# Editing a minibinder against a SUKH-3 domain protein

The target is a SUKH-3 domain containing protein.

Target sequence: MSSWSPEVDEVLEASGWTPGRKVDTARWRSMFHAVGLAMHDAAEAFLQEFGGLTVNVSGPGISCARTPFELNPELAWGEDDRFTEWGEAIGRHLYPLGELDHGRFFLGIDEVGMIYLVETWVASFGPMPHAMENLVLGVAPRRIDEGYEPAGQPS

Starting binder: MRYTRKEIQEIVKTKSRRESRKILKEQFETMSKEELEEELKEFKKEGSSDWILRILKMLIHLKQ

A model of the two together, with the target as the first chain:
């Protein structure tokens, strides 16, 4: 059995995912390296498996509406400092993964495989692989920035 | 409608990051790699913000 429920497997497969999927991550690594943001091992593993997928979900979810997400780090161009600054604020190394809700929110991953919304605030979906279920099934992430001083995040 | 480089610098100084990013995306996303490289060179000469330069660097990489 995969790490997720059959419903999540079906959604991911419909989006182009298969078990053992492995895509080249070199372009994303190079793009962000150009501005000093290094791709850590957890980000590379995630993007090798899921990079390039667009997951189209909609309708009511478990605790929030399900919305589409696009797992393409290129979408975070010009936002490298947002990930670095929040990473410093929360004590993690954050790397961009893409966008949620038609570009309304950025998605990120830390070095231990936790998935986040990264905006002028941060919220956690928890660790992979469970975070993927939360994204697909509509589980609201938990805000985590209330205990941290914002690091002058861009607005 | 395209903005001048001076207008872009003013936008970055006076508007939110989100508004500025949207405007810069509209300004630059349709440019060729060569056009973006010329923009980077010209913005460097004008001493523009590091953020504008980083955006152009990243966009140039995306055109490959």
């Amino acid at each position: 059995m995969s790490s997720w429920s059959p419903e999540v497997d079906e959604v991911l497969e419909a989006s182009g995912w298969t078990p053992g999927r492995k895509v080249d991550t070199a372009r994303w690594r190079s793009m962000f390296h150009a501005v000093g943001l290094a791709m850590h091992d957890a980000a590379e593993a995630f993007l090798q498996e899921f990079g390039g997928l667009t997951v189209n979900v909609s309708g009511p979810g478990i605790s929030c509406a399900r919305t589409p997400f696009e797992l393409n780090p290129e979408l975070a161009w010009g936002e490298d400092d947002r990930f670095t600054e929040w990473g410093e604020a929360i004590g993690r190394h954050l790397y961009p993964l893409g966008e949620l809700d038609h570009g309304r929110f950025f998605l990120g991953i830390d070095e231990v495989g936790m998935i986040y919304l990264v905006e002028t605030w941060v919220a956690s979906f928890g660790p992979m692989p469970h975070a993927m279920e939360n994204l697909v099934l509509g589980v609201a992430p938990r805000r985590i920035d209330e205990g941290y001083e914002p690091a002058g995040q861009p607005s | 409608m395209r903005y001048t480089r001076k207008e872009i610098q003013e936008i970055v100084k006076t508007k939110s990051r989100r508004e500025s990013r949207k405007i810069l995306k509209e300004q630059f996303e349709t440019m060729s790699k060569e056009e973006l490289e010329e923009e980077l060179k010209e913005f460097k000469k004008e001493g523009s913000s590091d953020w504008i330069l980083r955006i152009l660097k990243m966009l140039i990489h995306l055109k490959q």

Every structure and every effect on binding described here is a computed prediction, not a measurement.

Design 1. What happens with R21W in binder helix 2 and W51Y in helix 4? Result: predicted binding is greatly reduced. Originally, R21 forms a salt bridge with target E79 and hydrogen bonds to the target backbone at L75 and W77, while W51 bonds to it at G78. The variant cannot be placed reliably. Losing the charge may matter, but the two edits cannot be separated.

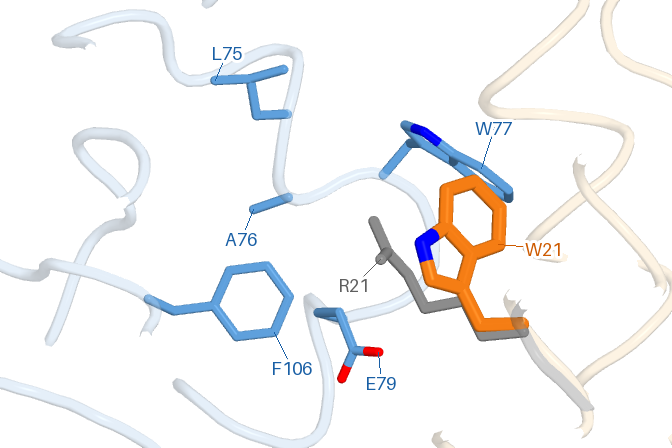
R21W laid onto the earlier pose, with the old side chain gray, the new one orange and target residues, including L75, W77 and E79, blue. In every panel, a dashed line is a polar contact in that particular model; the text goes by what most predictions agree on, which may be fewer bonds.

Design 2. What does R21K do to the starting binder? Result: the modelled interface improves, and this becomes the baseline. Lysine keeps the positive charge, the bridge to target E79 and the contacts with W77, but gives up target L75 and F106. Binder L62 gains a backbone hydrogen bond to target R27, though the contacts do not clearly explain the improvement.

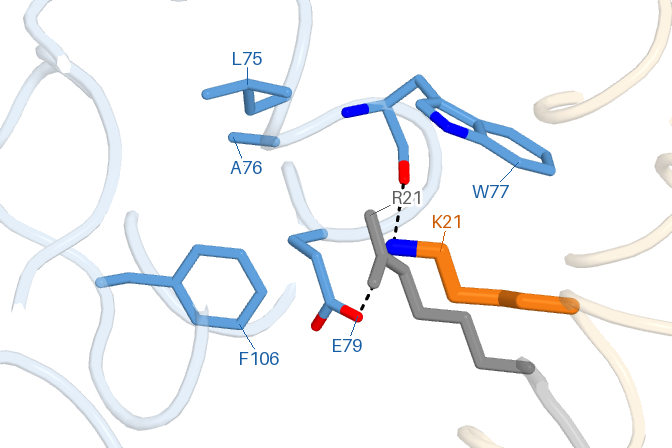
R21K beside target L75, W77, E79 and F106.

Design 3. How does H61A in helix 4 fare? Result: predicted affinity increases, and the edit is kept. Histidine hydrogen bonds to target S30 and rests against M31 and A34, whereas alanine only grazes them. Those contacts appear dispensable, and alanine may help by favoring the helix or letting binder L62 settle against target R27.

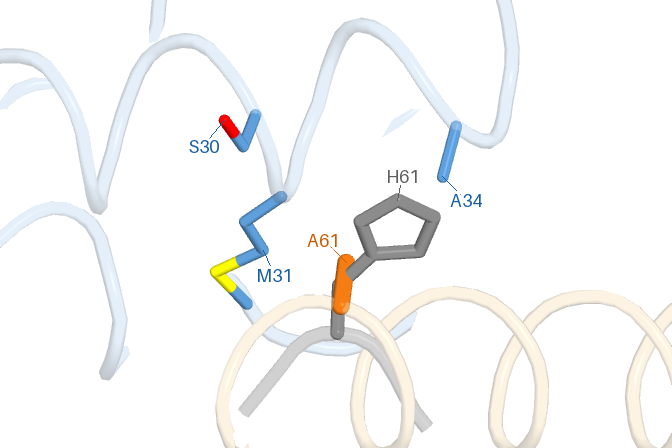
H61A beside target S30, M31 and A34.

Design 4. Does reversing a charge in helix 2 with K22E matter? Result: predicted binding is essentially unchanged, and the baseline stays. Neither side chain makes lasting contact with the target, which probably explains the indifference.

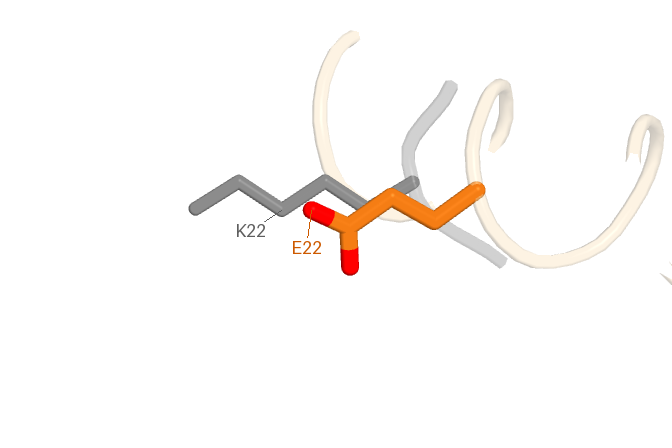
K22E, with no target residue near enough to draw.

Design 5. What about W51F, a smaller aromatic in helix 4? Result: the modelled interface deteriorates sharply. Phenylalanine touches target G78 but lacks the ring NH that tryptophan donates to its backbone. That bond seems valuable, although binder R54 picks up a bond to the same glycine, and binder L62 also loses contacts.

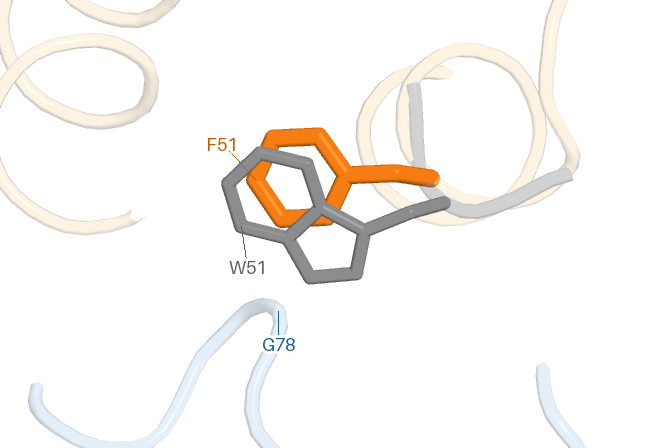
W51F beside target G78.

Design 6. How does R17H in helix 2 compare? Result: predicted affinity decreases. Arginine bridges to target E79 and D81 and bonds to the G78 backbone. Histidine, shorter and mostly neutral, reaches only E79, suggesting that this acidic stretch prefers a long, positive side chain.

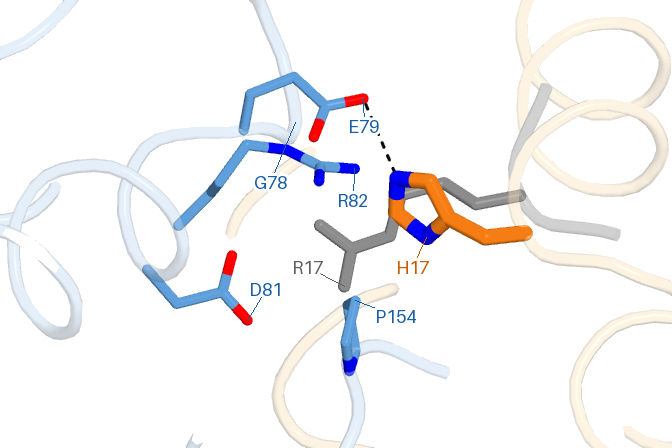
R17H beside target G78, E79, D81 and R82.

Design 7. What comes of pairing K25G in helix 2 with K33L in helix 3? Result: predicted binding is improved, and both edits join the baseline. K25 lies against target W77, which glycine hardly reaches, and position 33 has no persistent target contact either way. Binder L59 also leaves W77, and L62 loses its bond to target R27. These losses do not explain the gain, and neither edit can be credited alone.

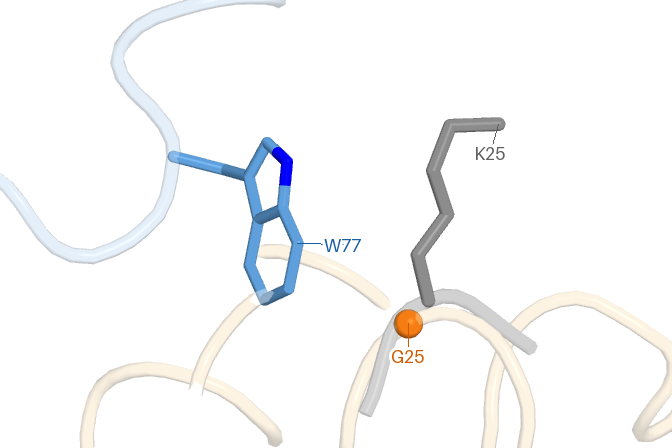
K25G beside target W77.

Design 8. What if K21R now restores the original arginine? Result: predicted binding is reduced. Arginine adds a bond to the target L75 backbone and packing against E79, while binder R18 loses a bond to the target G103 backbone. Extra contacts at one position need not benefit the whole interface.

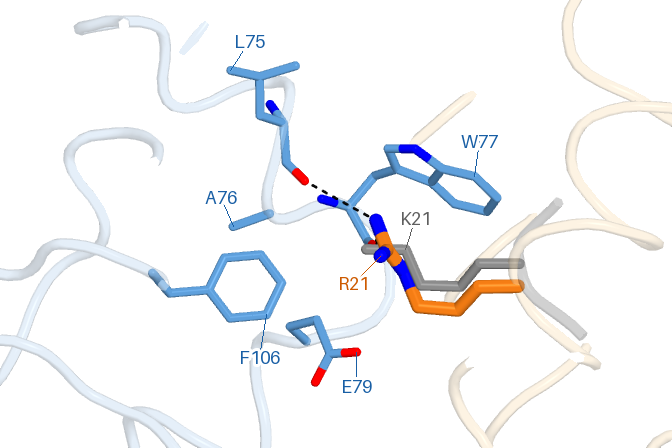
K21R beside target L75, W77 and E79.

Design 9. How does a small polar residue do in R17S? Result: predicted affinity decreases steeply. Serine hydrogen bonds to target E79, but both salt bridges and the bond to target G78 disappear. As with histidine, lost reach and charge are the likely cause.

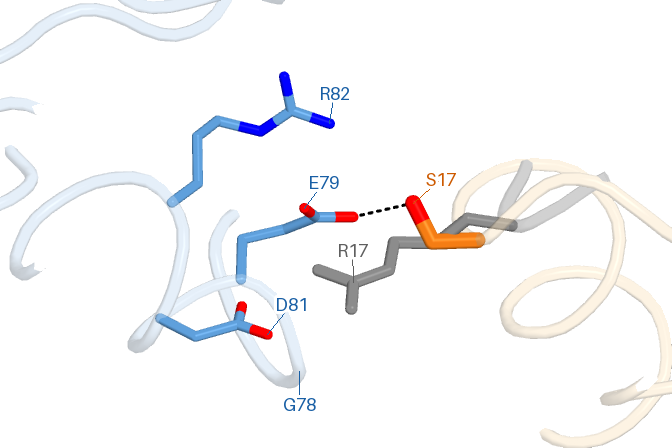
R17S beside target G78, E79, D81 and R82.

Design 10. What happens when K21I makes this helix 2 position hydrophobic? Result: the modelled interface deteriorates. Isoleucine nestles against the target loop from W77 to E79 but cannot form lysine's salt bridge or hydrogen bond. Packing apparently does not replace them, even with new contacts in binder helix 4.

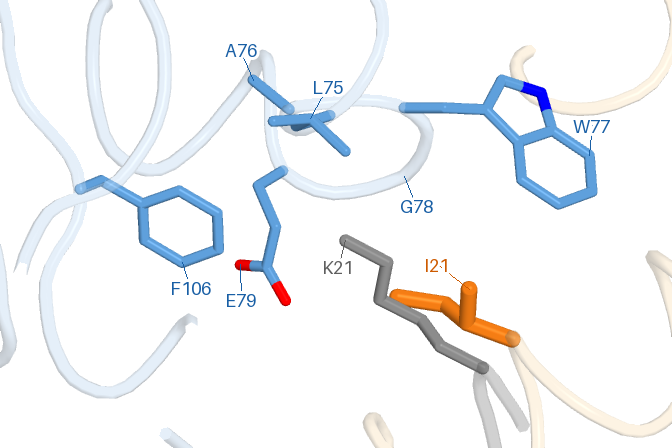
K21I beside target W77, G78 and E79.

Design 11. What is the effect of R54M in helix 4? Result: predicted binding is greatly reduced. Arginine lies against target V35 and pairs with both D80 and D81. With methionine, no dependable binding arrangement emerges, probably because a long but neutral side chain cannot satisfy those acids.

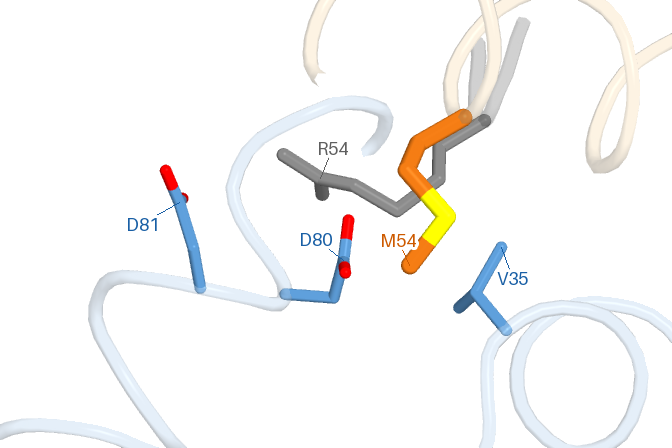
R54M with target V35, D80 and D81.

Design 12. And M58S, one turn along the same helix? Result: the modelled interface deteriorates badly. Methionine spans a hydrophobic patch formed by target M31, F32, V35 and W77. Serine touches only W77, presumably leaving the patch poorly covered.

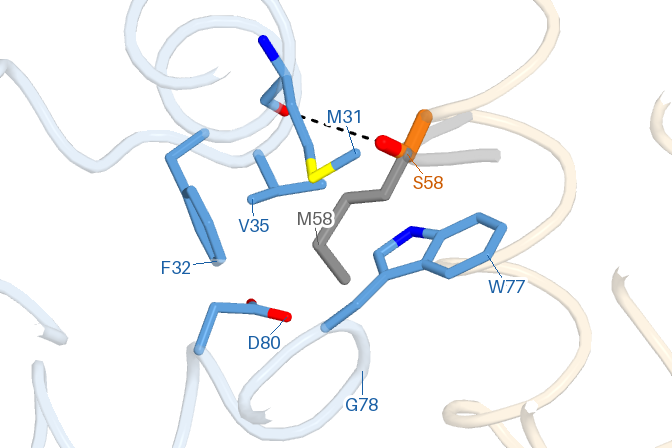
M58S beside target M31, F32, V35 and W77.

Design 13. What does I55S, also in helix 4, do? Result: predicted affinity increases, giving a new baseline. Isoleucine contacts target W77 and G78, while serine keeps only W77. Binder W51 and L59 now both lean on that tryptophan, so the smaller residue may let its neighbors close in.

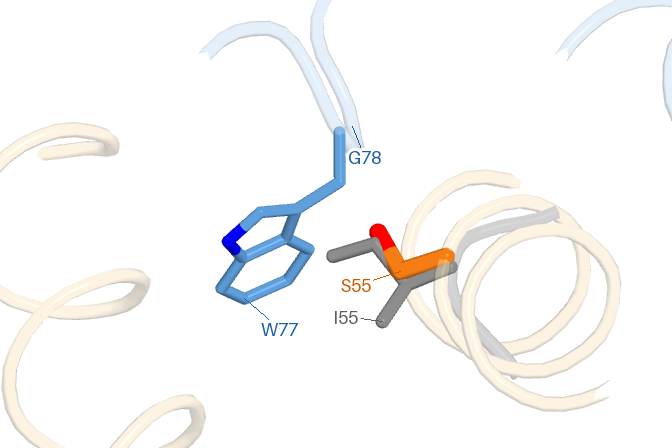
I55S beside target W77 and G78.

Design 14. How do R54M and L59G fare together in helix 4? Result: predicted binding is severely reduced, with no reliable pose. The edits remove the charge that pairs with target D80 and D81 and the leucine that touches W77. R54M was already damaging alone, so the effect of L59G remains unknown.

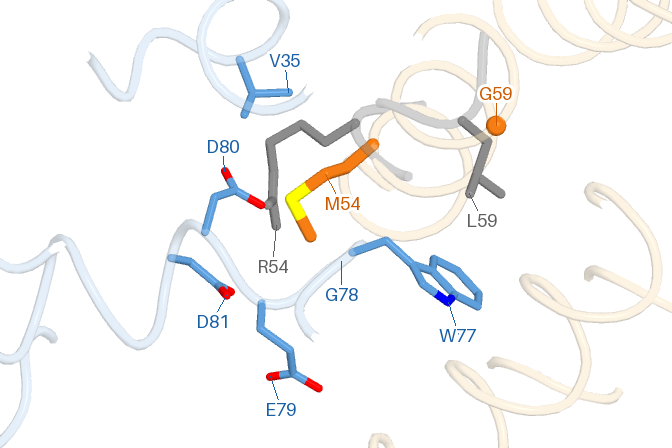
R54M and L59G laid onto the earlier pose, near target V35, W77, D80 and D81.

Design 15. With S55 in the binder, what does K21R do? Result: predicted affinity again decreases. Lysine and arginine here make the same kinds of contact with target L75, W77 and E79. However, binder W51 loses its packing against target W77, as does binder L62 against target R27, hinting that the bulkier arginine disturbs the fit elsewhere.

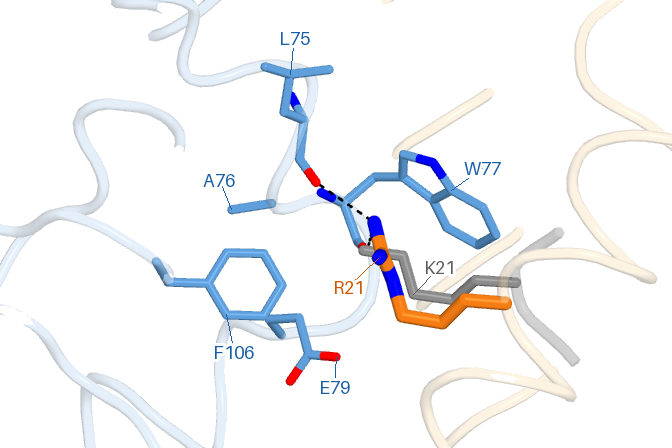
K21R near target L75, W77, E79 and F106.

Design 16. What about shortening that side chain with K21S? Result: the modelled interface deteriorates markedly. Serine still touches target W77 but loses the E79 salt bridge and both bonds to the target backbone. Binder R18 gains contacts with target E99 and F106, which evidently do not compensate.

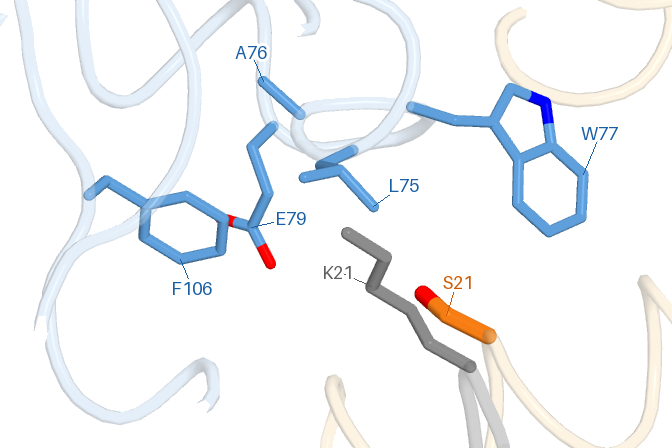
K21S beside target L75, W77, E79 and F106.

Design 17. What follows from placing an acid in helix 2 with G25D? Result: predicted binding is strongly reduced. Glycine merely brushes target W77, whereas aspartate, in a different binder pose, bridges to target R104, bonds to T120 and sits near the like-charged E119. The shift and the repulsion may outweigh the new bonds.

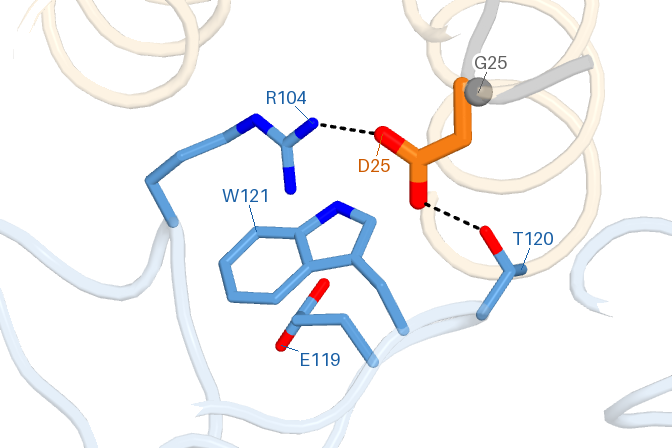
G25D with the old binder laid onto the new pose, near target R104, E119 and T120.

Design 18. Does L62N, near the end of helix 4, make a difference? Result: predicted binding is about the same, so leucine stays. Asparagine preserves the packing against target R27, M31 and E74 and adds hydrogen bonds to R27 and E74. These may only offset the cost of drawing a polar group out of water.

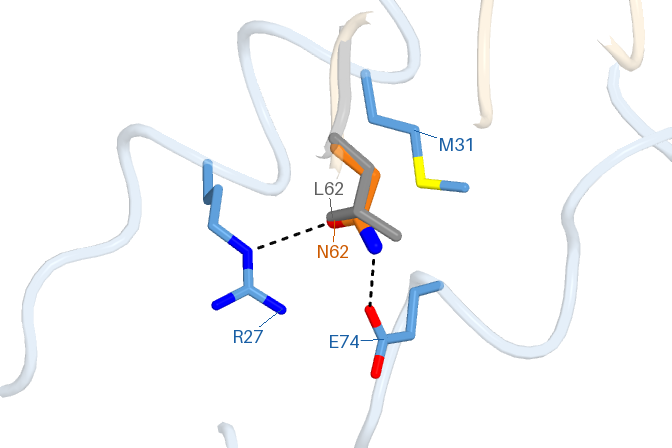
L62N beside target R27, M31 and E74.

The best overall is design 13, which carries R21K, K25G, K33L, I55S and H61A. Its interface is modelled with confidence, and its predicted binding is greatly improved over the start.

Final binder: MRYTRKEIQEIVKTKSRRESKKILGEQFETMSLEELEEELKEFKKEGSSDWILRSLKMLIALKQ

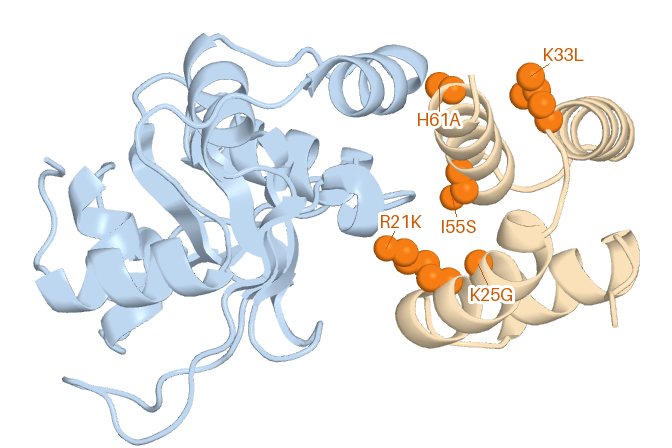
The final complex, with the target pale blue, the binder pale orange and side chains that differ from the start as orange spheres.

The predictions favor a binder that surrounds the target's W77 to D81 stretch with helices 2 and 4. Long, positive side chains meet the acids: binder R17 pairs with target E79 and D81, K21 with E79, and R54 with D80 and D81. Lysine is consistently preferred to arginine at 21. Binder R18 bridges to target E119, though no edit tests it. Tryptophan at 51 supplies a bond to the target backbone, and methionine at 58 covers the hydrophobic patch.

Small residues are favored at binder positions 55 and 61, while G25 and L33 are supported only as a pair. Position 22 accepts either charge, and 62 takes leucine or asparagine. The predictions argue against removing the charge at 17, 21 or 54, and against phenylalanine at 51, serine at 58 or aspartate at 25.